# Changing a minibinder against a Natronomonas phosphatase family protein

The binder covers a patch of helices and loops on a protein-tyrosine phosphatase family protein from Natronomonas. Aromatic side chains and glycine-containing loops offer surfaces to pack against, while charged residues offer partners for salt bridges. All structures and binding effects here are computed, not measured.

Target sequence: MTNLAPVAPDAPVFGVCRARFSDGDLDSWLDALDEAGIGRVVCVLSEAEAAEYGVPEAYADRFETRHTPLPAEGIPDDEALDAAVEAIRMGNYAGKRVAIHCDDGLGRTGLVAAAWLTRYHGYGPMEALDVVEAAGRAPRKTLPDLSDERLQDLLTTEDEDDEE

Starting binder: HLKEIIKKILKIILLILNEIQDELAEIVRKKSKIAKKAKKEGKKEEEEEYEEQVKKYQKIMKILFKIMNKITNILTELN

A model of the two together, with the target as the first chain:
Amino acid sequence: MTNLAPVAPDAPVFGVCRARFSDGDLDSWLDALDEAGIGRVVCVLSEAEAAEYGVPEAYADRFETRHTPLPAEGIPDDEALDAAVEAIRMGNYAGKRVAIHCDDGLGRTGLVAAAWLTRYHGYGPMEALDVVEAAGRAPRKTLPDLSDERLQDLLTTEDEDDEE
Amino acid sequence: HLKEIIKKILKIILLILNEIQDELAEIVRKKSKIAKKAKKEGKKEEEEEYEEQVKKYQKIMKILFKIMNKITNILTELN
Repeated sequence: MTNLAPVAPDAPVFGVCRARFSDGDLDSWLDALDEAGIGRVVCVLSEAEAAEYGVPEAYADRFETRHTPLPAEGIPDDEALDAAVEAIRMGNYAGKRVAIHCDDGLGRTGLVAAAWLTRYHGYGPMEALDVVEAAGRAPRKTLPDLSDERLQDLLTTEDEDDEE
Repeated sequence: HLKEIIKKILKIILLILNEIQDELAEIVRKKSKIAKKAKKEGKKEEEEEYEEQVKKYQKIMKILFKIMNKITNILTELN
């Protein structure tokens, strides 16, 4: 079963769970992405998860793919989050719909989507979180106990200026 | 072929819109920093002025976002 859907109304960026391999599930996953016109898949699974599940290799012959790993839990490095957002932007620049996936398509997928909206499309960080949550994602899922202030800073990419 | 010309034009327009969004995003970042500093210093009038400016730029960016979404959807249909 896939939960493929836009991360915001009419957005050319979709969230989805990872491909699964039981009883025709991969074929169903591939068909759903193809029917939605997905031109690039961005996998944000950690290196360990990608190796365990055999993705994005399993679909790399079918779709243009990028692997921009994020940790399964905890605050990602700014560079890691930037890489995921950039992979999405480059797909859209080429005129392609992009699907982001993590494991269940909820946590890291929602976080990347919120960052994308915040950094490049005029959403305030709390507004972006509301939008992706309304789209069925859970951007806070892998970030337990993170303050709203810290989360807003993460979504905006800004390194806080040092005093010096 | 006409389809290829149209696709090329739409991709150029999309590139330009993305460059404009990048510049607007930078403006929003800078003005948001000014508002945040004003808040820390207790300068409520300055904070509100810059927050209002941020909101105006964000509104423009959302309009461009909708246009870019339409262009991407057209490009998807042309393939």

The binder has 79 residues and meets the target with two helices. Helix 1 reaches target R89, Y93 and Y120, while helix 2 lies across the target loops carrying P12, G95 and H121 to Y123. Each candidate is made from, and compared with, the reference, meaning the best design so far. Changes always refer to binder residues.

## K33→N and M61→S

Combining K33→N in helix 1 with M61→S in helix 2 gives a candidate that underperforms in silico. Methionine rests against target Y120, H121 and G122, whereas serine makes a hydrogen bond to the G122 backbone. Position 33 loses a faint contact with target D161, and binder K36 loses its salt bridge to target D153. Reduced packing is a plausible cause, but the two changes are not separated here.

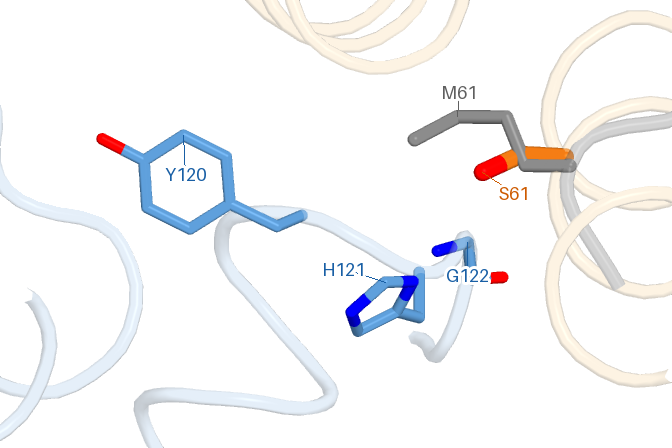
M61→S beside target Y120, H121 and G122, with the old side chain gray, the new one orange and target residues blue. Here and below, any dashes link polar atoms that lie close in one sampled model; some don't hold up in repeat predictions, and the text doesn't count them.

## K62→S

K62→S, in helix 2, is predicted to diminish binding. Lysine lays its long chain against target G122 and Y123 and pairs its charge with E127. Serine, short and neutral, only grazes target H121, so the loss of either role could explain the result.

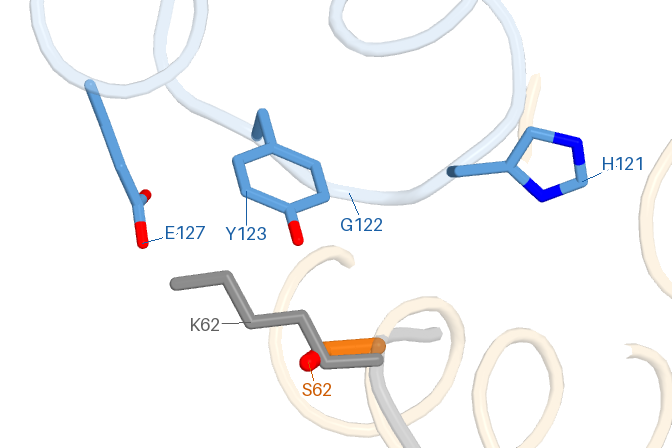
K62→S with target H121, G122, Y123 and E127.

## K11→W and K33→N

Together, the helix 1 changes K11→W and K33→N are predicted to be tolerated. Lysine 11 merely brushes target A94, and the larger tryptophan only skims Y93, A94 and G95. Position 33 also stays marginal. This makes M61→S the likelier cause of the earlier setback. A tie does not replace the reference, so the starting design stays.

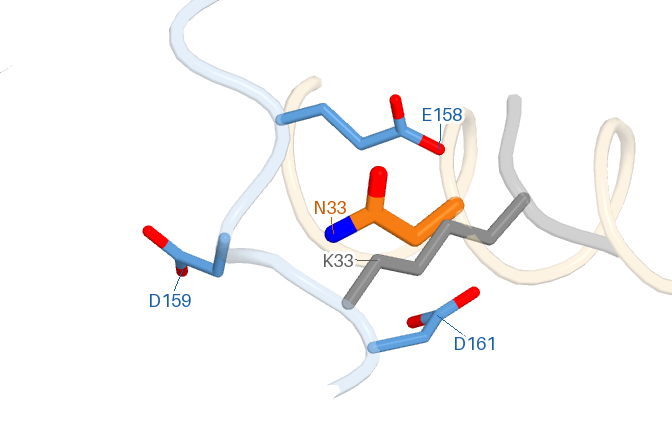
K33→N near target E158, D159 and D161.

## R29→Y

With R29→Y in helix 1, the candidate comes out level in the prediction. Arginine packs against target E158 and forms a salt bridge with it, while tyrosine makes only glancing contact with T156 and T157. That salt bridge appears dispensable.

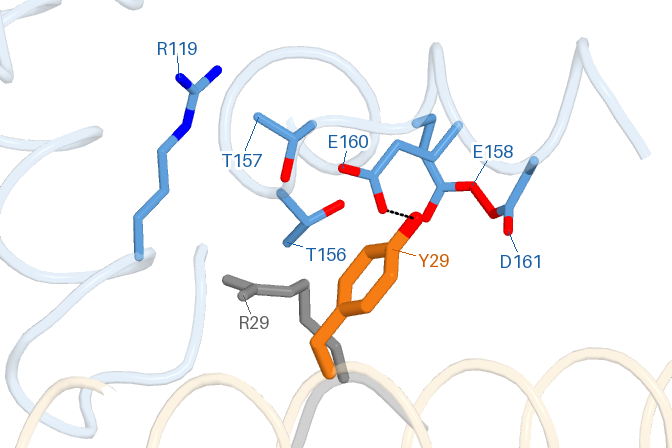
R29→Y with target residues including R119, T156, T157 and E158.

## R29→E and L75→I

The modelled interface holds steady under R29→E in helix 1 and L75→I in helix 2. Glutamate gives up the bridge to target E158 and hardly reaches T157, while isoleucine sits against target G95 as leucine does. Even a charge reversal is accommodated, again suggesting that position 29 contributes little.

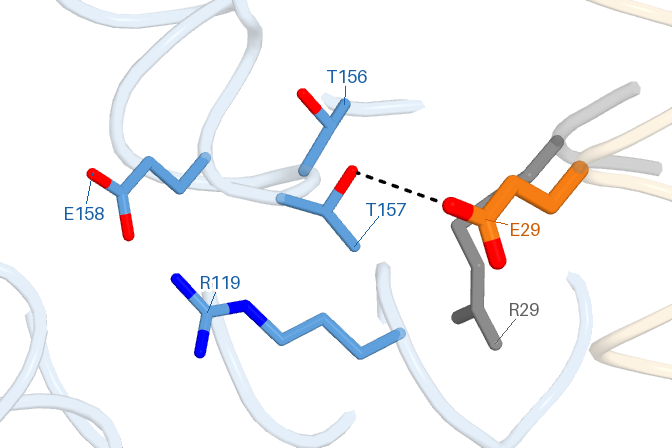
R29→E near target R119, T156, T157 and E158.

## Q58→E

Q58→E, in helix 2, makes no clear difference in silico. Both side chains rest on target G122. They are nearly the same shape, which may matter more to this contact than charge.

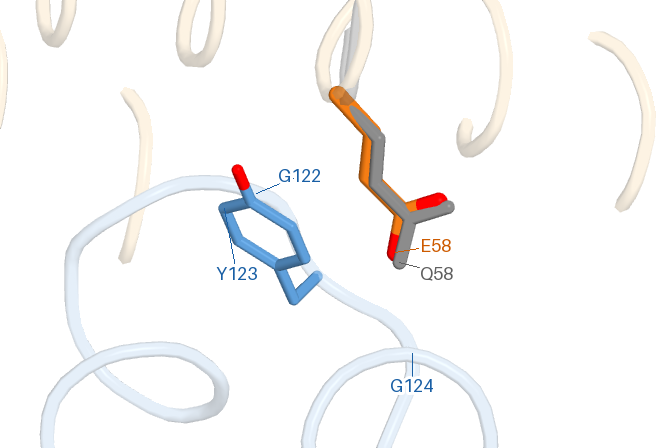
Q58→E beside target G122, Y123 and G124.

## K62→W

The helix 2 change K62→W is predicted to be damaging. Tryptophan packs against target Y123 and forms a hydrogen bond with it, but lysine's contact with G122 and salt bridge to E127 disappear. Small and large replacements thus share the same losses, suggesting that this site favors a slender, positively charged side chain.

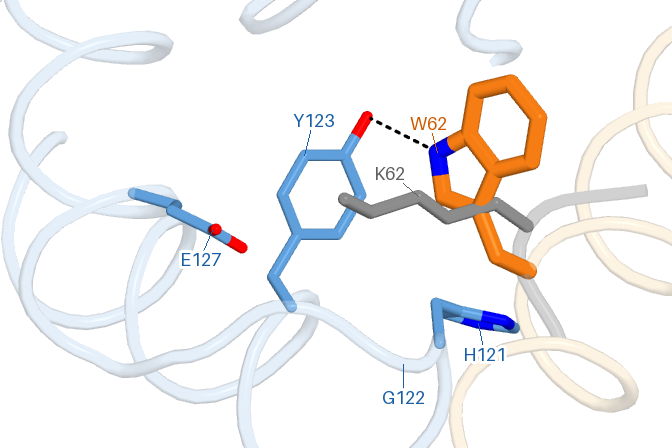
K62→W with target H121, G122, Y123 and E127.

## M61→T

M61→T, in helix 2, performs about as well in silico as the reference, still the starting design. Threonine keeps the packing against target H121 and G122, though not Y120. Elsewhere, binder Q21 trades its hydrogen bond to the target Y120 backbone for one to R89, and binder E77 gains a salt bridge to target R97. Threonine has a methyl group that serine lacks, which may preserve enough nonpolar contact.

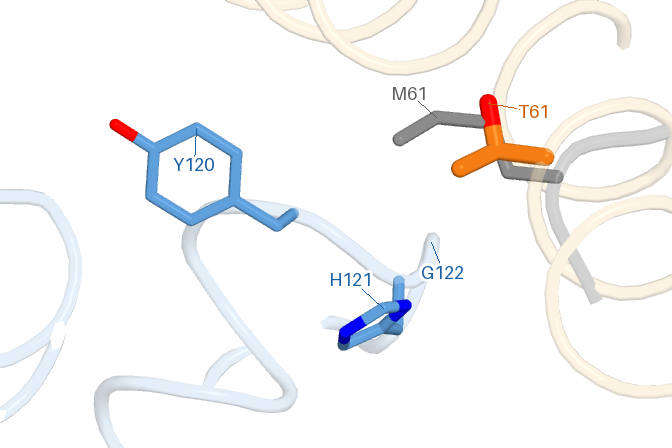
M61→T beside target Y120, H121 and G122.

## K11→L and N18→A

The candidate carrying K11→L and N18→A, both in helix 1, comes out ahead in the prediction and becomes the reference. Leucine settles against target A94, which lysine scarcely reaches. Alanine retains asparagine's contact with target Y93, and binder Q21 gains a hydrogen bond to that tyrosine. A less polar face plausibly suits this target helix, although neither change can take the credit alone.

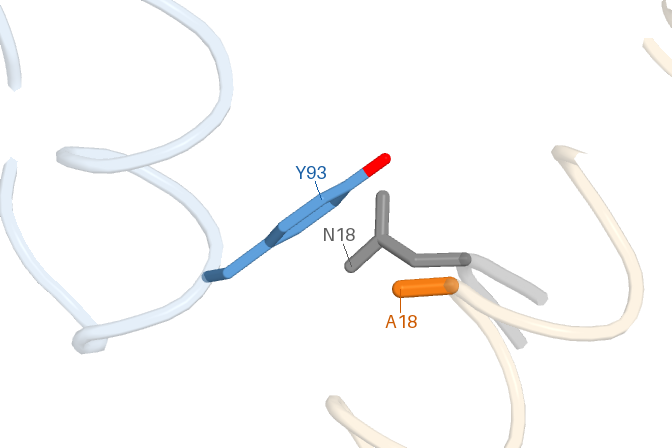
N18→A beside target Y93.

## L17→I

L17→I, in helix 1, is predicted to boost binding and joins K11→L and N18→A in the reference. Neither leucine nor isoleucine makes lasting contact with the target, so direct contacts do not explain the gain. However, binder Q21 shifts its packing from target Y120 to Y93 and loses its hydrogen bond to H121, while binder M68 picks up packing against target P12 and H121. Isoleucine branches closer to the backbone and might alter how the helices sit.

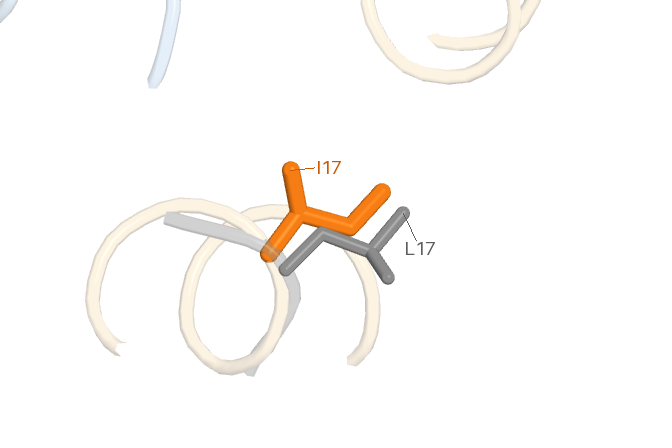
L17→I, with no target residue close enough to be drawn.

## E77→A

E77→A, near the end of helix 2, is predicted to be neutral and is not kept. In the current reference, glutamate forms a salt bridge with target R97, whereas alanine has no stable partner. The pair may add little because water competes well for exposed charges.

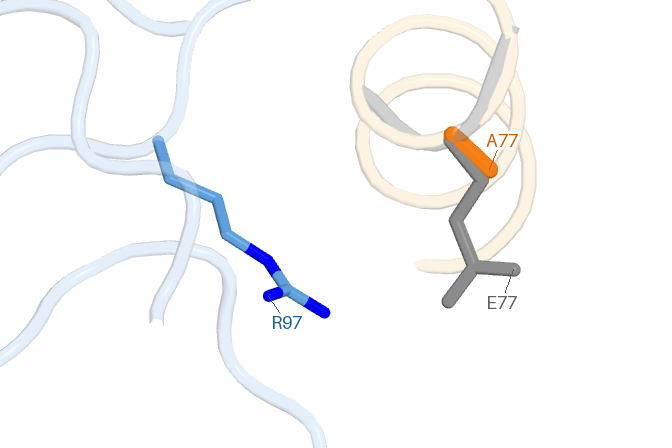
E77→A near target R97.

## E49→K and E52→K

Reversing two helix 2 charges with E49→K and E52→K leaves predicted binding much the same. Neither position engages the target before or after, although binder M68 loses its packing against target P12. Extra positive charge away from the interface seems to offer no advantage.

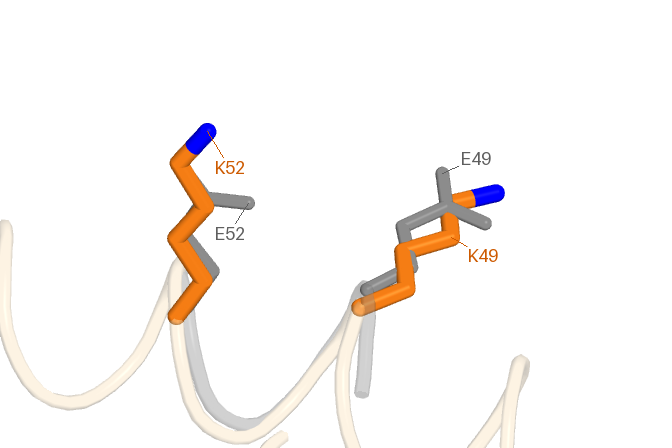
E49→K and E52→K, with no target residue near enough to be shown.

## N73→A

N73→A, in helix 2, is tolerated in the prediction. Asparagine forms hydrogen bonds with target R97 and the D10 backbone, while alanine just grazes R97. Binder L14 also loses packing against target Y93, as does binder T72 against target G95 and K96. The contacts do not explain why these losses cost so little.

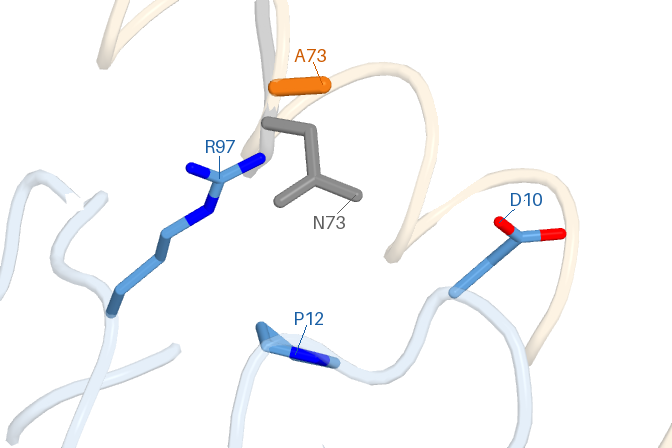
N73→A with target D10, P12 and R97.

## A18→H and N69→I

Pairing A18→H in helix 1 with N69→I in helix 2 produces a tie in silico. Histidine lies against target Y93 just as alanine does. Isoleucine keeps asparagine's contact with target D10 but not P12, and binder T72 loses its packing against target K96. Position 18 apparently need not be tiny, though the two changes could offset each other.

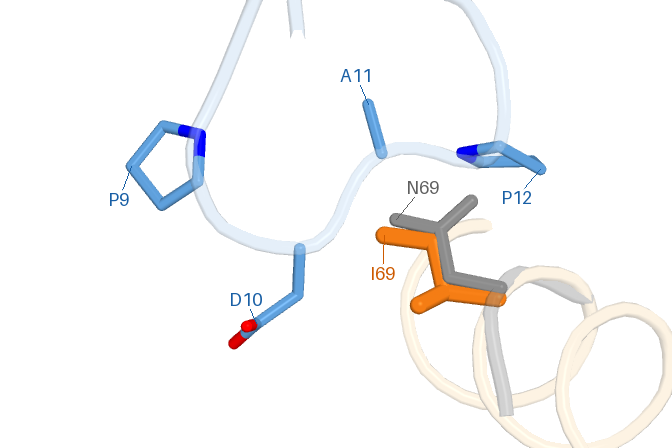
N69→I beside target P9, D10, A11 and P12.

## I63→K

With I63→K in helix 2, the modelled interface neither improves nor deteriorates. Neither side chain is in sustained contact with the target, which probably explains why such different chemistry matters so little.

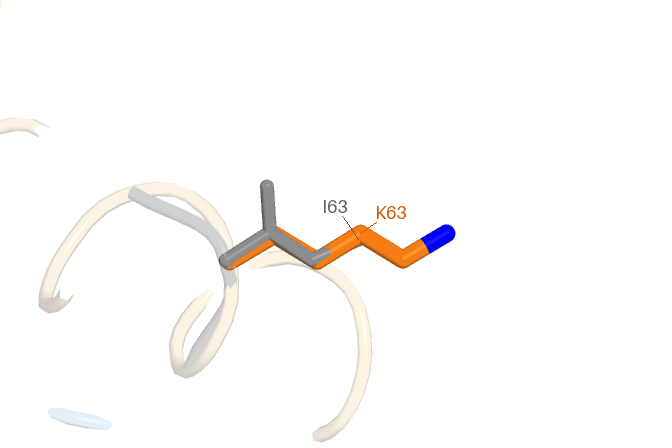
I63→K, with no target residue within drawing range.

## L15→Y

The helix 1 change L15→Y finishes even with the reference in the prediction. Leucine touches target Y93 only lightly, tyrosine finds no lasting contact, and binder Q21 stops packing against Y93. Placing one aromatic ring near another does not ensure that they meet.

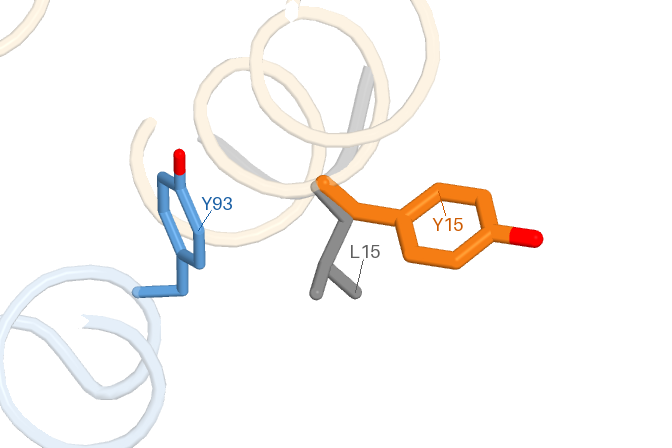
L15→Y near target Y93.

## A25→L

A25→L, in helix 1, comes out behind in the prediction and is dropped. Both residues pack against target Y120, but the surroundings shift. Binder I17 gains contact with target Y93, and binder Q21 gains hydrogen bonds to target R89 and the Y120 backbone. Meanwhile, binder M61 loses its packing against target H121, and binder K36 loses its bridge to target D153. The bulkier leucine may nudge the binder out of a better fit.

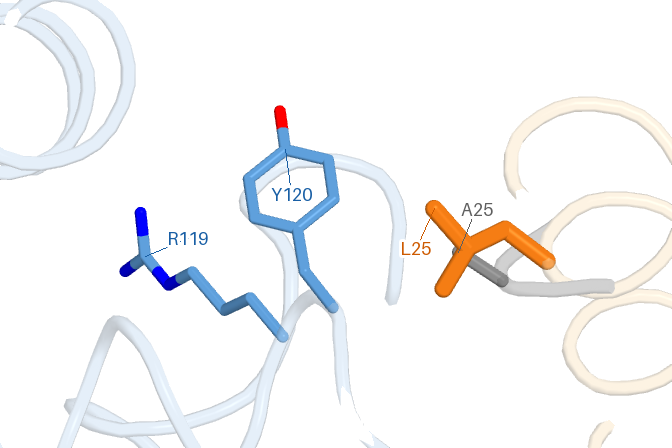
A25→L beside target R119 and Y120.

## The design with K11→L, L17→I and N18→A

The best design overall carries K11→L, L17→I and N18→A. It outperforms the start by a wide margin in silico, and its interface is predicted with confidence.

Final binder: HLKEIIKKILLIILLIIAEIQDELAEIVRKKSKIAKKAKKEGKKEEEEEYEEQVKKYQKIMKILFKIMNKITNILTELN

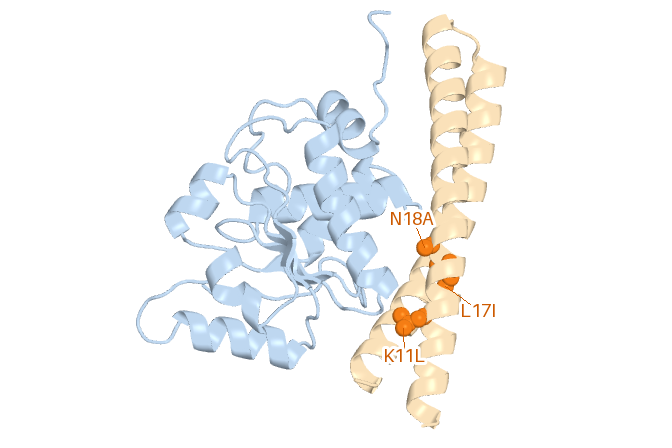
The final complex, with the target pale blue, the binder pale orange and the side chains that differ from the start as orange spheres.

## What this target wants from a binder

On helix 1, the predictions favor a largely nonpolar face against target Y93 and A94, formed by binder L11, L14 and A18, with Q21 supplying a hydrogen bond. The evidence supports L11 and A18 as a pair. Isoleucine is favored over leucine at binder position 17, probably indirectly, and small alanine over leucine at position 25.

On helix 2, the predictions favor lysine at position 62, reaching target E127, and a side chain at 61 that can pack against target H121 and G122, as methionine and threonine do. Binder F65 rests against target W116, L117, H121 and Y123, with M68, T72 and T76 extending the packing. These positions are never varied, so their importance is inferred from structure alone, as is that of the bridge from binder D22 to target R89.

The modelled salt bridges differ in value. Those from binder positions 29 and 77 appear expendable, while the one from K36 to target D153 vanishes in two underperforming candidates and may be worth preserving. The predictions argue against replacing K62, adding bulk at 25 and, less certainly, trading the packing at 61 for a serine hydrogen bond.